# Substitutions in an antibody Fv against a DUF6894 protein

The target is a DUF6894 domain-containing protein from Hyphomicrobiales.

Target sequence: MKRYYFDLYNGDGLVSDENGQLFESPEQARAEAIRILHDIARDEMPDRDLVKITLKMRDTGGTQVLEASLTLNAAWTA

Starting heavy and light chains, each numbered sequentially: VH: QVQLQQSRAELARPGASVKMSCKASGYGLRGGYIQWVKQRPGQALEWIGYIIAAMNLVKNNQKFKDKATLTADKSSSTAYMQLSSLTSDDSAVYYCARGKSREIYWGQGTTLTVSS VL: DIVLTQSPAILSVTPGDSVSLSCRASQSVDNKLHWYQQRSHESPRLLITYASELASGIPSRFSGNGSGTDFTLNINSVETEDFGMYFCQQTEQLPYTFGGGTKLEIK

In silico complex, binder last:
């Protein structure tokens, strides 16, 4: 079991995770990061034409080991 | 559109605990911030903290760290605040809000009266 | 904690007057200063976000300016619906804090 920390960047600044979560593998931690990102994007997208959400995963040493982002751009073309 | 429905007014005795609810409709509260704010009669707003349900992540005002416990249930789109060890100073209107800066939606408030 | 000091505490005006409300922060909050209106027995209503951005659905008679520590909310040609309390809030650092408010009342 290893502890990983998820920091959120959603346009309003950084939300730091001081608690972290325990995972059996880095692959499980990555899957959770992507699920978190998806859940946040569902809440953000309905009201905006431009959304960028970034989740950064850190290990216990403070090293960033994963970065995942979603970007939505909506623009009229005609 | 997000709408927030807060639980009914509460009357409590000193030393008791109460748990208030804030139910979101629309896209709910999954990824968004749910904030809690206290307002005593005729006084300014005090920020209690927020929860991001997707991350199970709580940030508290240190002033309320031992007073207020924030939780959320994603399946019911409901955030909760439990206030413990109540005193008359806890008598106030409590608001929940979804979002923070540019896009914020407020609940109607829950009035708590603590009387001996 | 960042302290927000609002002045004046009470502002008595006649509908049609133009007014300015002040919010001063004890340290820089950059542009992360927001203005709320609260009518009696109502929830707060966002007016201005990030010092100068007008919130959705807010009439253009409201405007904001400032950065750092000194911020102003302007109401051009006050209408009868504008009377009530006005609060500033900073979101630069935790804990978020609110000002003590300015009561806008009819003269």

All structures and binding changes here are computed predictions, not laboratory measurements.

## Round 1: heavy Gly31→Lys and Ile52→Tyr

Against the target, the heavy Gly31→Lys, Ile52→Tyr variant is predicted to perform far worse than the starting design. Originally, Gly31 hydrogen-bonds through the backbone to target Asp43, and Ile52 rests against target Val15. The variant cannot be placed reliably, so its contacts are unknown. Either larger side chain may crowd the interface. The starting design remains the incumbent, the best so far.

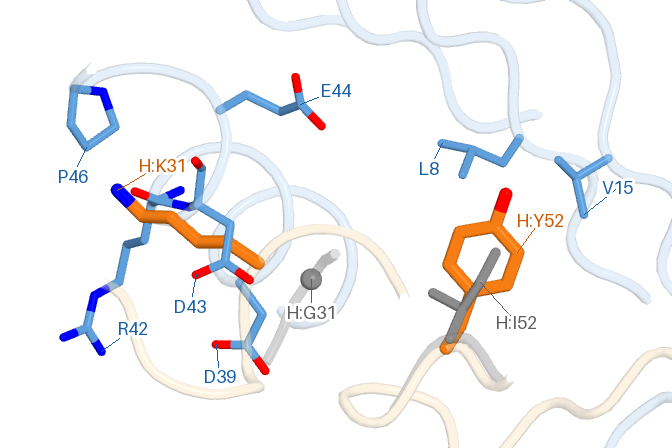
Heavy Gly31→Lys and Ile52→Tyr, overlaid on the earlier pose near target Val15 and Asp43, with old side chains gray, new ones orange and target residues blue. Throughout, dashed lines are the polar contacts of just the one model drawn; the description keeps to bonds found in a majority of the models.

## Round 2: heavy Tyr50→Asn

If you make heavy Tyr50→Asn, predicted binding goes down. The tyrosine only grazes target Val15, and asparagine makes no lasting contact. The antibody also shifts: heavy Gly31 loses its bond to target Asp43, and heavy Tyr33 leaves Val15 for target Asp43 and Glu44. The aromatic ring may support the surrounding loops, and it stays.

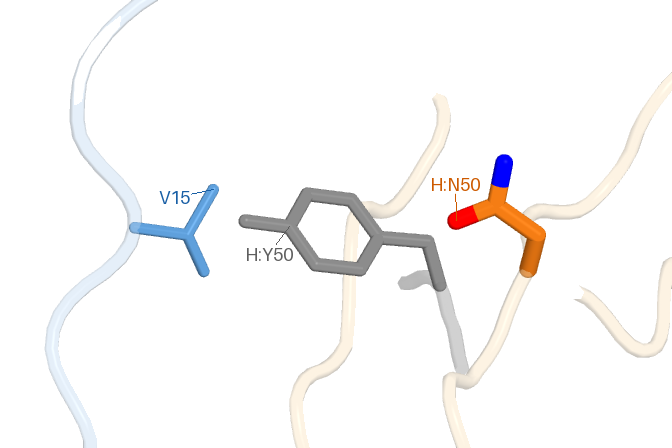
Heavy Tyr50→Asn beside target Val15.

## Round 3: heavy Lys100→Arg and Ile104→Val

Heavy Lys100→Arg with Ile104→Val pushes modelled binding downward. Lys100 lies against target Asp12, and arginine turns that contact into a salt bridge. Neither residue at 104 engages the target. The contacts do not explain the decline, but an added salt bridge evidently guarantees nothing. Both substitutions are dropped.

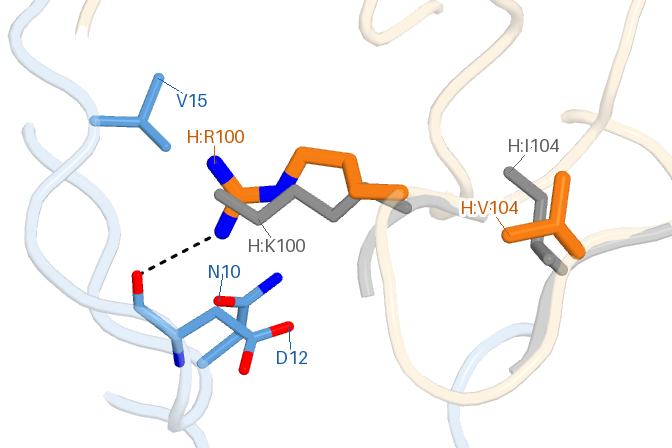
Heavy Lys100→Arg and Ile104→Val, with target Asn10, Asp12 and Val15.

## Round 4: heavy Gly31→Thr and Leu57→Phe

The heavy Gly31→Thr and Leu57→Phe substitutions reduce predicted affinity. Threonine gives up glycine's backbone bond to target Asp43 and leans on target Asp39, while position 57 moves from target Asp17 to Val15. The antibody shifts, and heavy Lys59 loses its hydrogen bond to the backbone of target Ser16. Added bulk at either site could be responsible, and the incumbent stands.

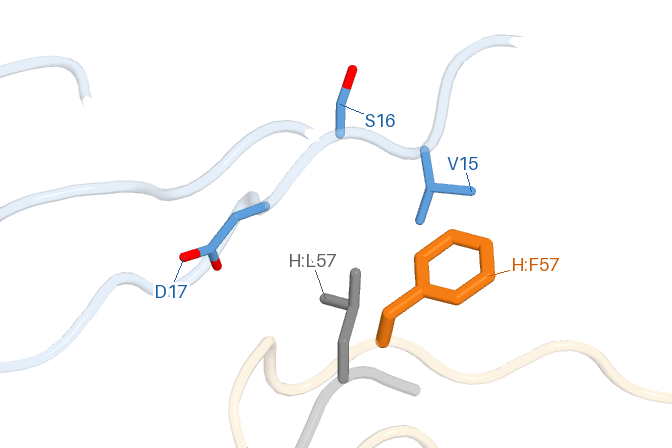
Heavy Leu57→Phe beside target Val15, Ser16 and Asp17.

## Round 5: heavy Tyr27→Val and Gly99→Pro

Introduced together, heavy Tyr27→Val and Gly99→Pro are a predicted improvement for binding. Valine gives up the tyrosine's packing against target Pro46, and proline brushes target Glu44, where glycine had no stable contact. Heavy Arg98 switches its salt bridge from target Asp43 to Glu44, and heavy Met55 reaches target Ile36. Heavy Gly32 and Arg102 lose their bonds to target Asp43 and Asp12, respectively.

Proline restricts the backbone and may steady CDR-H3, the third heavy-chain binding loop, though neither substitution is tested alone. This variant becomes the incumbent.

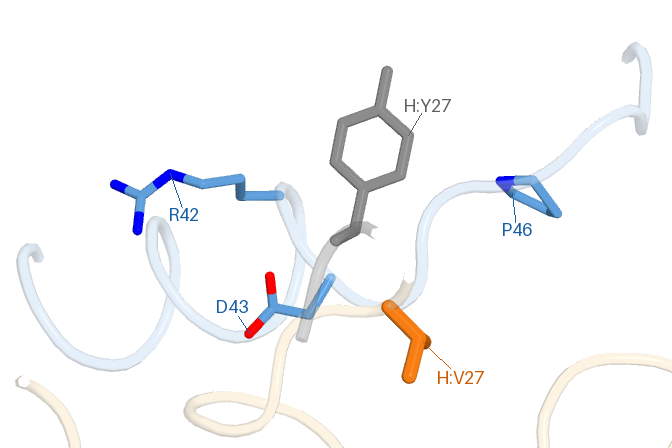
Heavy Tyr27→Val near target Arg42, Asp43 and Pro46.

## Round 6: heavy Tyr33→Pro

Adding heavy Tyr33→Pro should make binding little different, according to the prediction. Tyrosine hydrogen-bonds to target Asn10 and sits against target Val15, whereas proline keeps neither contact. Those interactions therefore seem dispensable. With nothing gained, the incumbent is unchanged.

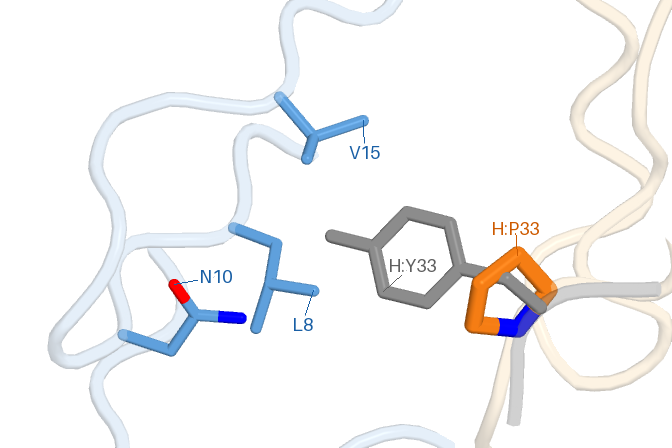
Heavy Tyr33→Pro near target Leu8, Asn10 and Val15.

## Round 7: heavy Leu29→His and Tyr33→Lys

The heavy Leu29→His, Tyr33→Lys variant is predicted to outperform the incumbent. Histidine, like leucine, only skims target Asp43. Lysine loses the bond to target Asn10 and retains just a light touch on Val15, while heavy Met55 slips off target Ile36.

These contacts do not account for the gain. A positive charge may suit this acidic surface, but histidine could equally be responsible. Both substitutions are carried forward.

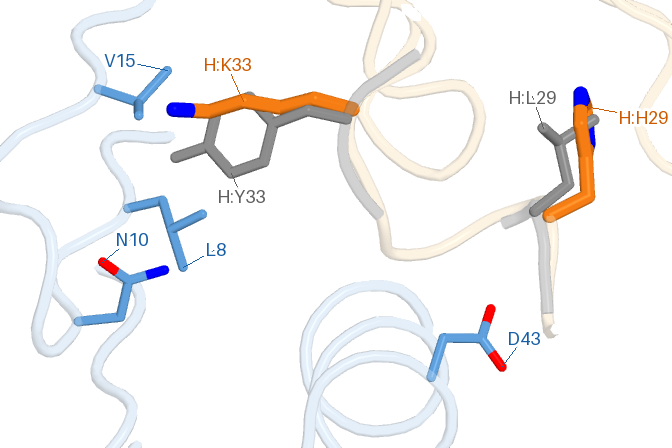
Heavy Leu29→His and Tyr33→Lys, with target Asn10, Val15 and Asp43.

## Round 8: light Tyr50→Lys

If you make light Tyr50→Lys, computed binding stays about where it is. A hydrogen bond to target Asp12 becomes a salt bridge, while heavy Arg30 loses the salt bridge it has by now formed with target Asp39. The changes may offset each other, and tyrosine is retained.

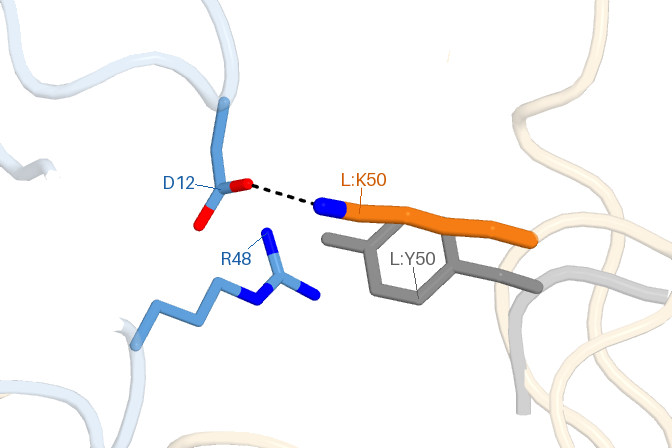
Light Tyr50→Lys with target Asp12 and Arg48.

## Round 9: heavy Gly28→Asp and Arg30→Ile

Heavy Gly28→Asp with Arg30→Ile sends predicted binding downward. Arg30, although close to the like-charged target Arg42, makes a salt bridge to target Asp39 and a backbone hydrogen bond to Asp43. Isoleucine keeps neither, and aspartate loses glycine's faint contact with Asp43. Heavy His29 gains contacts with target Asp39 and Arg42, but heavy Arg98 lets go of Asp43 and Glu44.

Removing a positive charge and adding a negative one plausibly suits this acidic helix poorly. Neither substitution is kept.

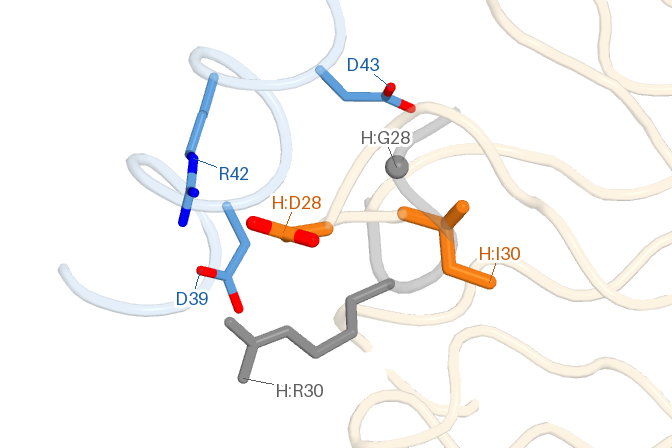
Heavy Gly28→Asp and Arg30→Ile beside target Asp39, Arg42 and Asp43.

## Round 10: heavy Gly31→Ser and light Leu94→Thr

The heavy Gly31→Ser and light Leu94→Thr substitutions sharply reduce predicted affinity. Serine preserves the backbone bond to target Asp43, adds a further hydrogen bond to it, and presses against target Ile40. Light position 94 stays out of steady contact. However, the antibody moves, separating heavy Ala54 from target Asp39 and breaking heavy Arg98's bond to the Asp43 backbone.

Lysine, threonine and serine at heavy 31 all accompany losses, suggesting little room for a side chain, although each comes with another substitution. The incumbent stands.

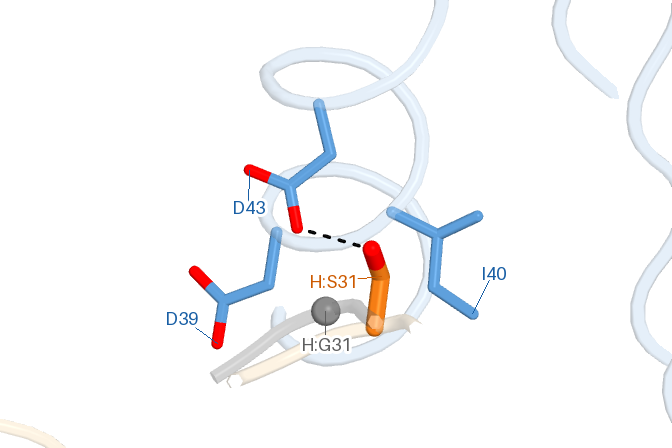
Heavy Gly31→Ser beside target Asp39, Ile40 and Asp43.

## Round 11: heavy His29→Phe

Introduced into the incumbent, heavy His29→Phe is a modelled improvement for binding. Both rings make only marginal contact with target Asp43, but heavy Met55 regains target Ile36. The benefit belongs to this lone substitution and is probably indirect: a hydrophobic ring may seat the CDR-H1 loop better within the antibody. This variant is the new incumbent.

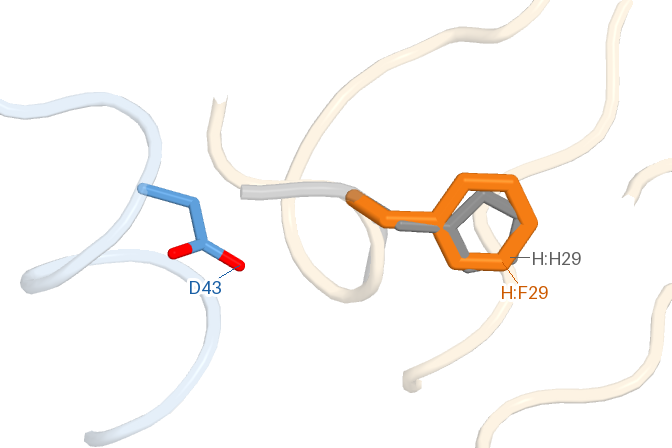
Heavy His29→Phe near target Asp43.

## Round 12: heavy Arg30→Asn and Arg98→Tyr

Adding heavy Arg30→Asn and Arg98→Tyr is expected to make binding weaker. Asparagine preserves the packing against target Asp39 and the backbone bond to Asp43, but not the Asp39 salt bridge. Tyrosine merely brushes target Asp43 and Glu44, losing Arg98's hydrogen bond and salt bridge, though heavy Lys100 takes over bonding to the Asp43 backbone. Lost charge pairing is a likely cause, and both arginines stay.

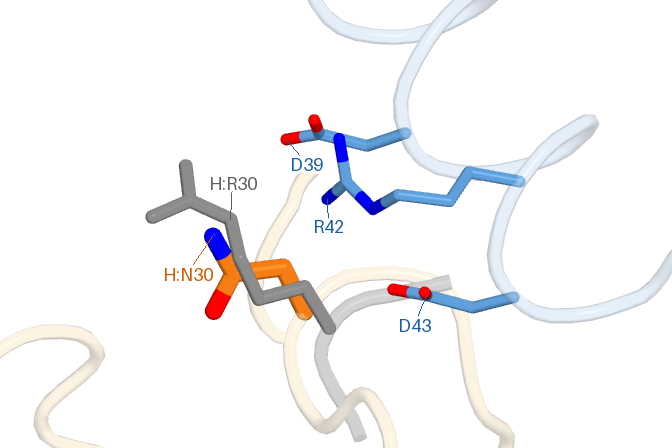
Heavy Arg30→Asn beside target Asp39, Arg42 and Asp43.

## Round 13: heavy Leu57→Ile and light Tyr50→Arg

The heavy Leu57→Ile, light Tyr50→Arg variant performs on par with the incumbent in the prediction. Isoleucine covers target Val15 and Asp17 as leucine does, consistent with their similar size and chemistry. Arginine loses the hydrogen bond to target Asp12 and approaches the like-charged target Arg48. Heavy Ile52 gains contact with Val15 as heavy Met55 loses Ile36. The pair is tolerated but not adopted.

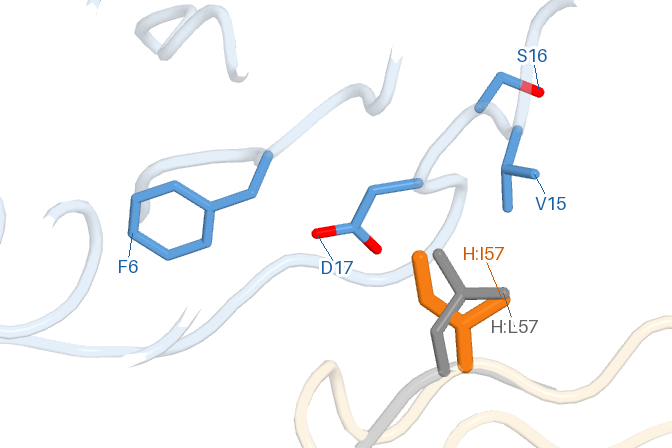
Heavy Leu57→Ile near target Phe6, Val15, Ser16 and Asp17.

## Round 14: heavy Gly28→Ala and Pro99→Glu

If you make heavy Gly28→Ala and Pro99→Glu, predicted binding drops steeply. Alanine sits more firmly against target Asp43 than glycine, while glutamate loses proline's light contact with target Glu44. Heavy Lys59 gains a salt bridge to target Glu18, but heavy Met55 loses Ile36 and heavy Arg98 loses its bond to the Asp43 backbone.

Glutamate may loosen the loop and repel nearby acids, or position 28 may need glycine's flexibility. Both substitutions are discarded.

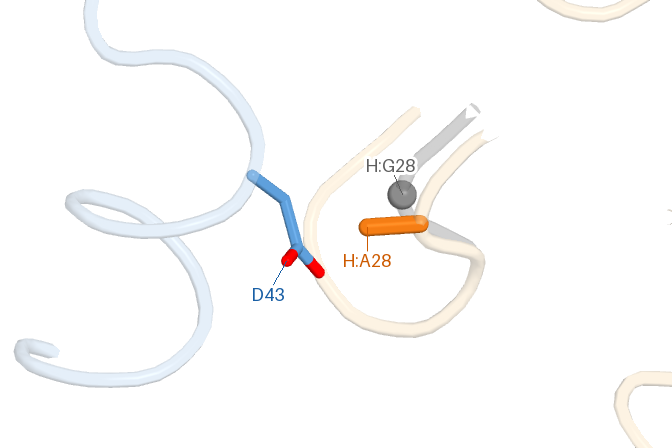
Heavy Gly28→Ala beside target Asp43.

## Round 15: heavy Ala54→Arg and Arg98→Asn

Heavy Ala54→Arg with Arg98→Asn pushes modelled binding far downward. Alanine simply rests on target Asp39, whereas arginine forms salt bridges to target Glu32 and Asp39 and reaches Ile36, though it nears the positive target Arg35. Heavy Lys33 and Lys59 also gain salt bridges. Asparagine, however, loses Arg98's hold on target Asp43 and Glu44, and heavy Arg30 loses its Asp39 packing and Asp43 bond.

New charge pairs apparently cannot replace that grip, although the bulk of Arg54 may itself disturb it. The incumbent stands.

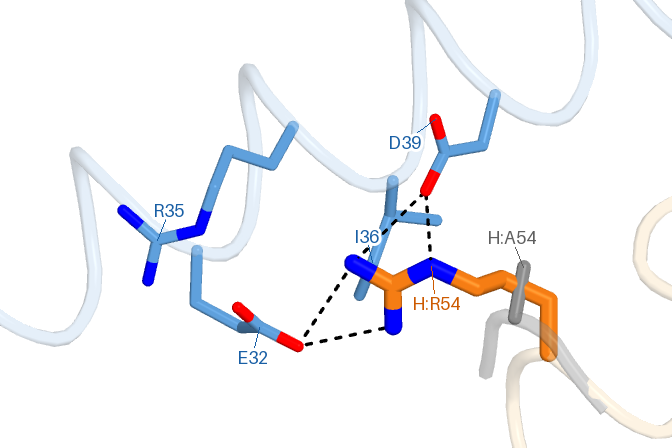
Heavy Ala54→Arg beside target Glu32, Arg35, Ile36 and Asp39.

## What the predictions favor for this target

The best design comes from round 11 and carries heavy Tyr27→Val, Leu29→Phe, Tyr33→Lys and Gly99→Pro. It is predicted to bind far better than the start, with a confidently modelled interface.

Final sequences: VH: QVQLQQSRAELARPGASVKMSCKASGVGFRGGKIQWVKQRPGQALEWIGYIIAAMNLVKNNQKFKDKATLTADKSSSTAYMQLSSLTSDDSAVYYCARPKSREIYWGQGTTLTVSS VL: DIVLTQSPAILSVTPGDSVSLSCRASQSVDNKLHWYQQRSHESPRLLITYASELASGIPSRFSGNGSGTDFTLNINSVETEDFGMYFCQQTEQLPYTFGGGTKLEIK

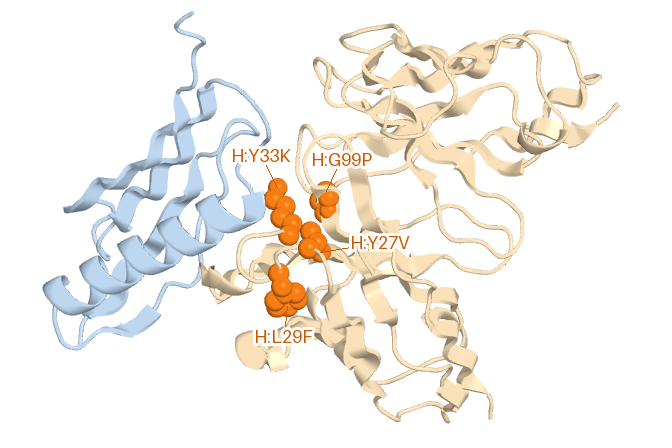
The final complex, with the target pale blue, the binder pale orange and side chains that differ from the start as orange spheres.

The predictions favor positive side chains facing the target's acidic helix: heavy Arg30 pairs with Asp39 and heavy Arg98 with Glu44. Both also hydrogen-bond to target Asp43, as does heavy Gly31, while the small heavy Ala54 fits against Asp39.

Alongside these, the flexible, hydrophobic heavy Met55 covers target Phe6, Leu8, Ile36 and Ile40. A medium aliphatic residue at heavy 57 suits target Val15 and Asp17, and heavy Lys59 supplies hydrogen bonding to Ser16. Light Tyr50 bonds to target Asp12 but appears replaceable. The retained substitutions make little direct contact, so they may work through loop shape or overall charge.

The predictions argue against shrinking heavy Tyr50 to asparagine. On the evidence of paired substitutions, they also disfavor replacing heavy Gly28, Gly31, Arg30 or Arg98, and placing acidic residues near target Asp43 and Glu44. Preserving the hold on that helix appears to matter more than adding salt bridges elsewhere.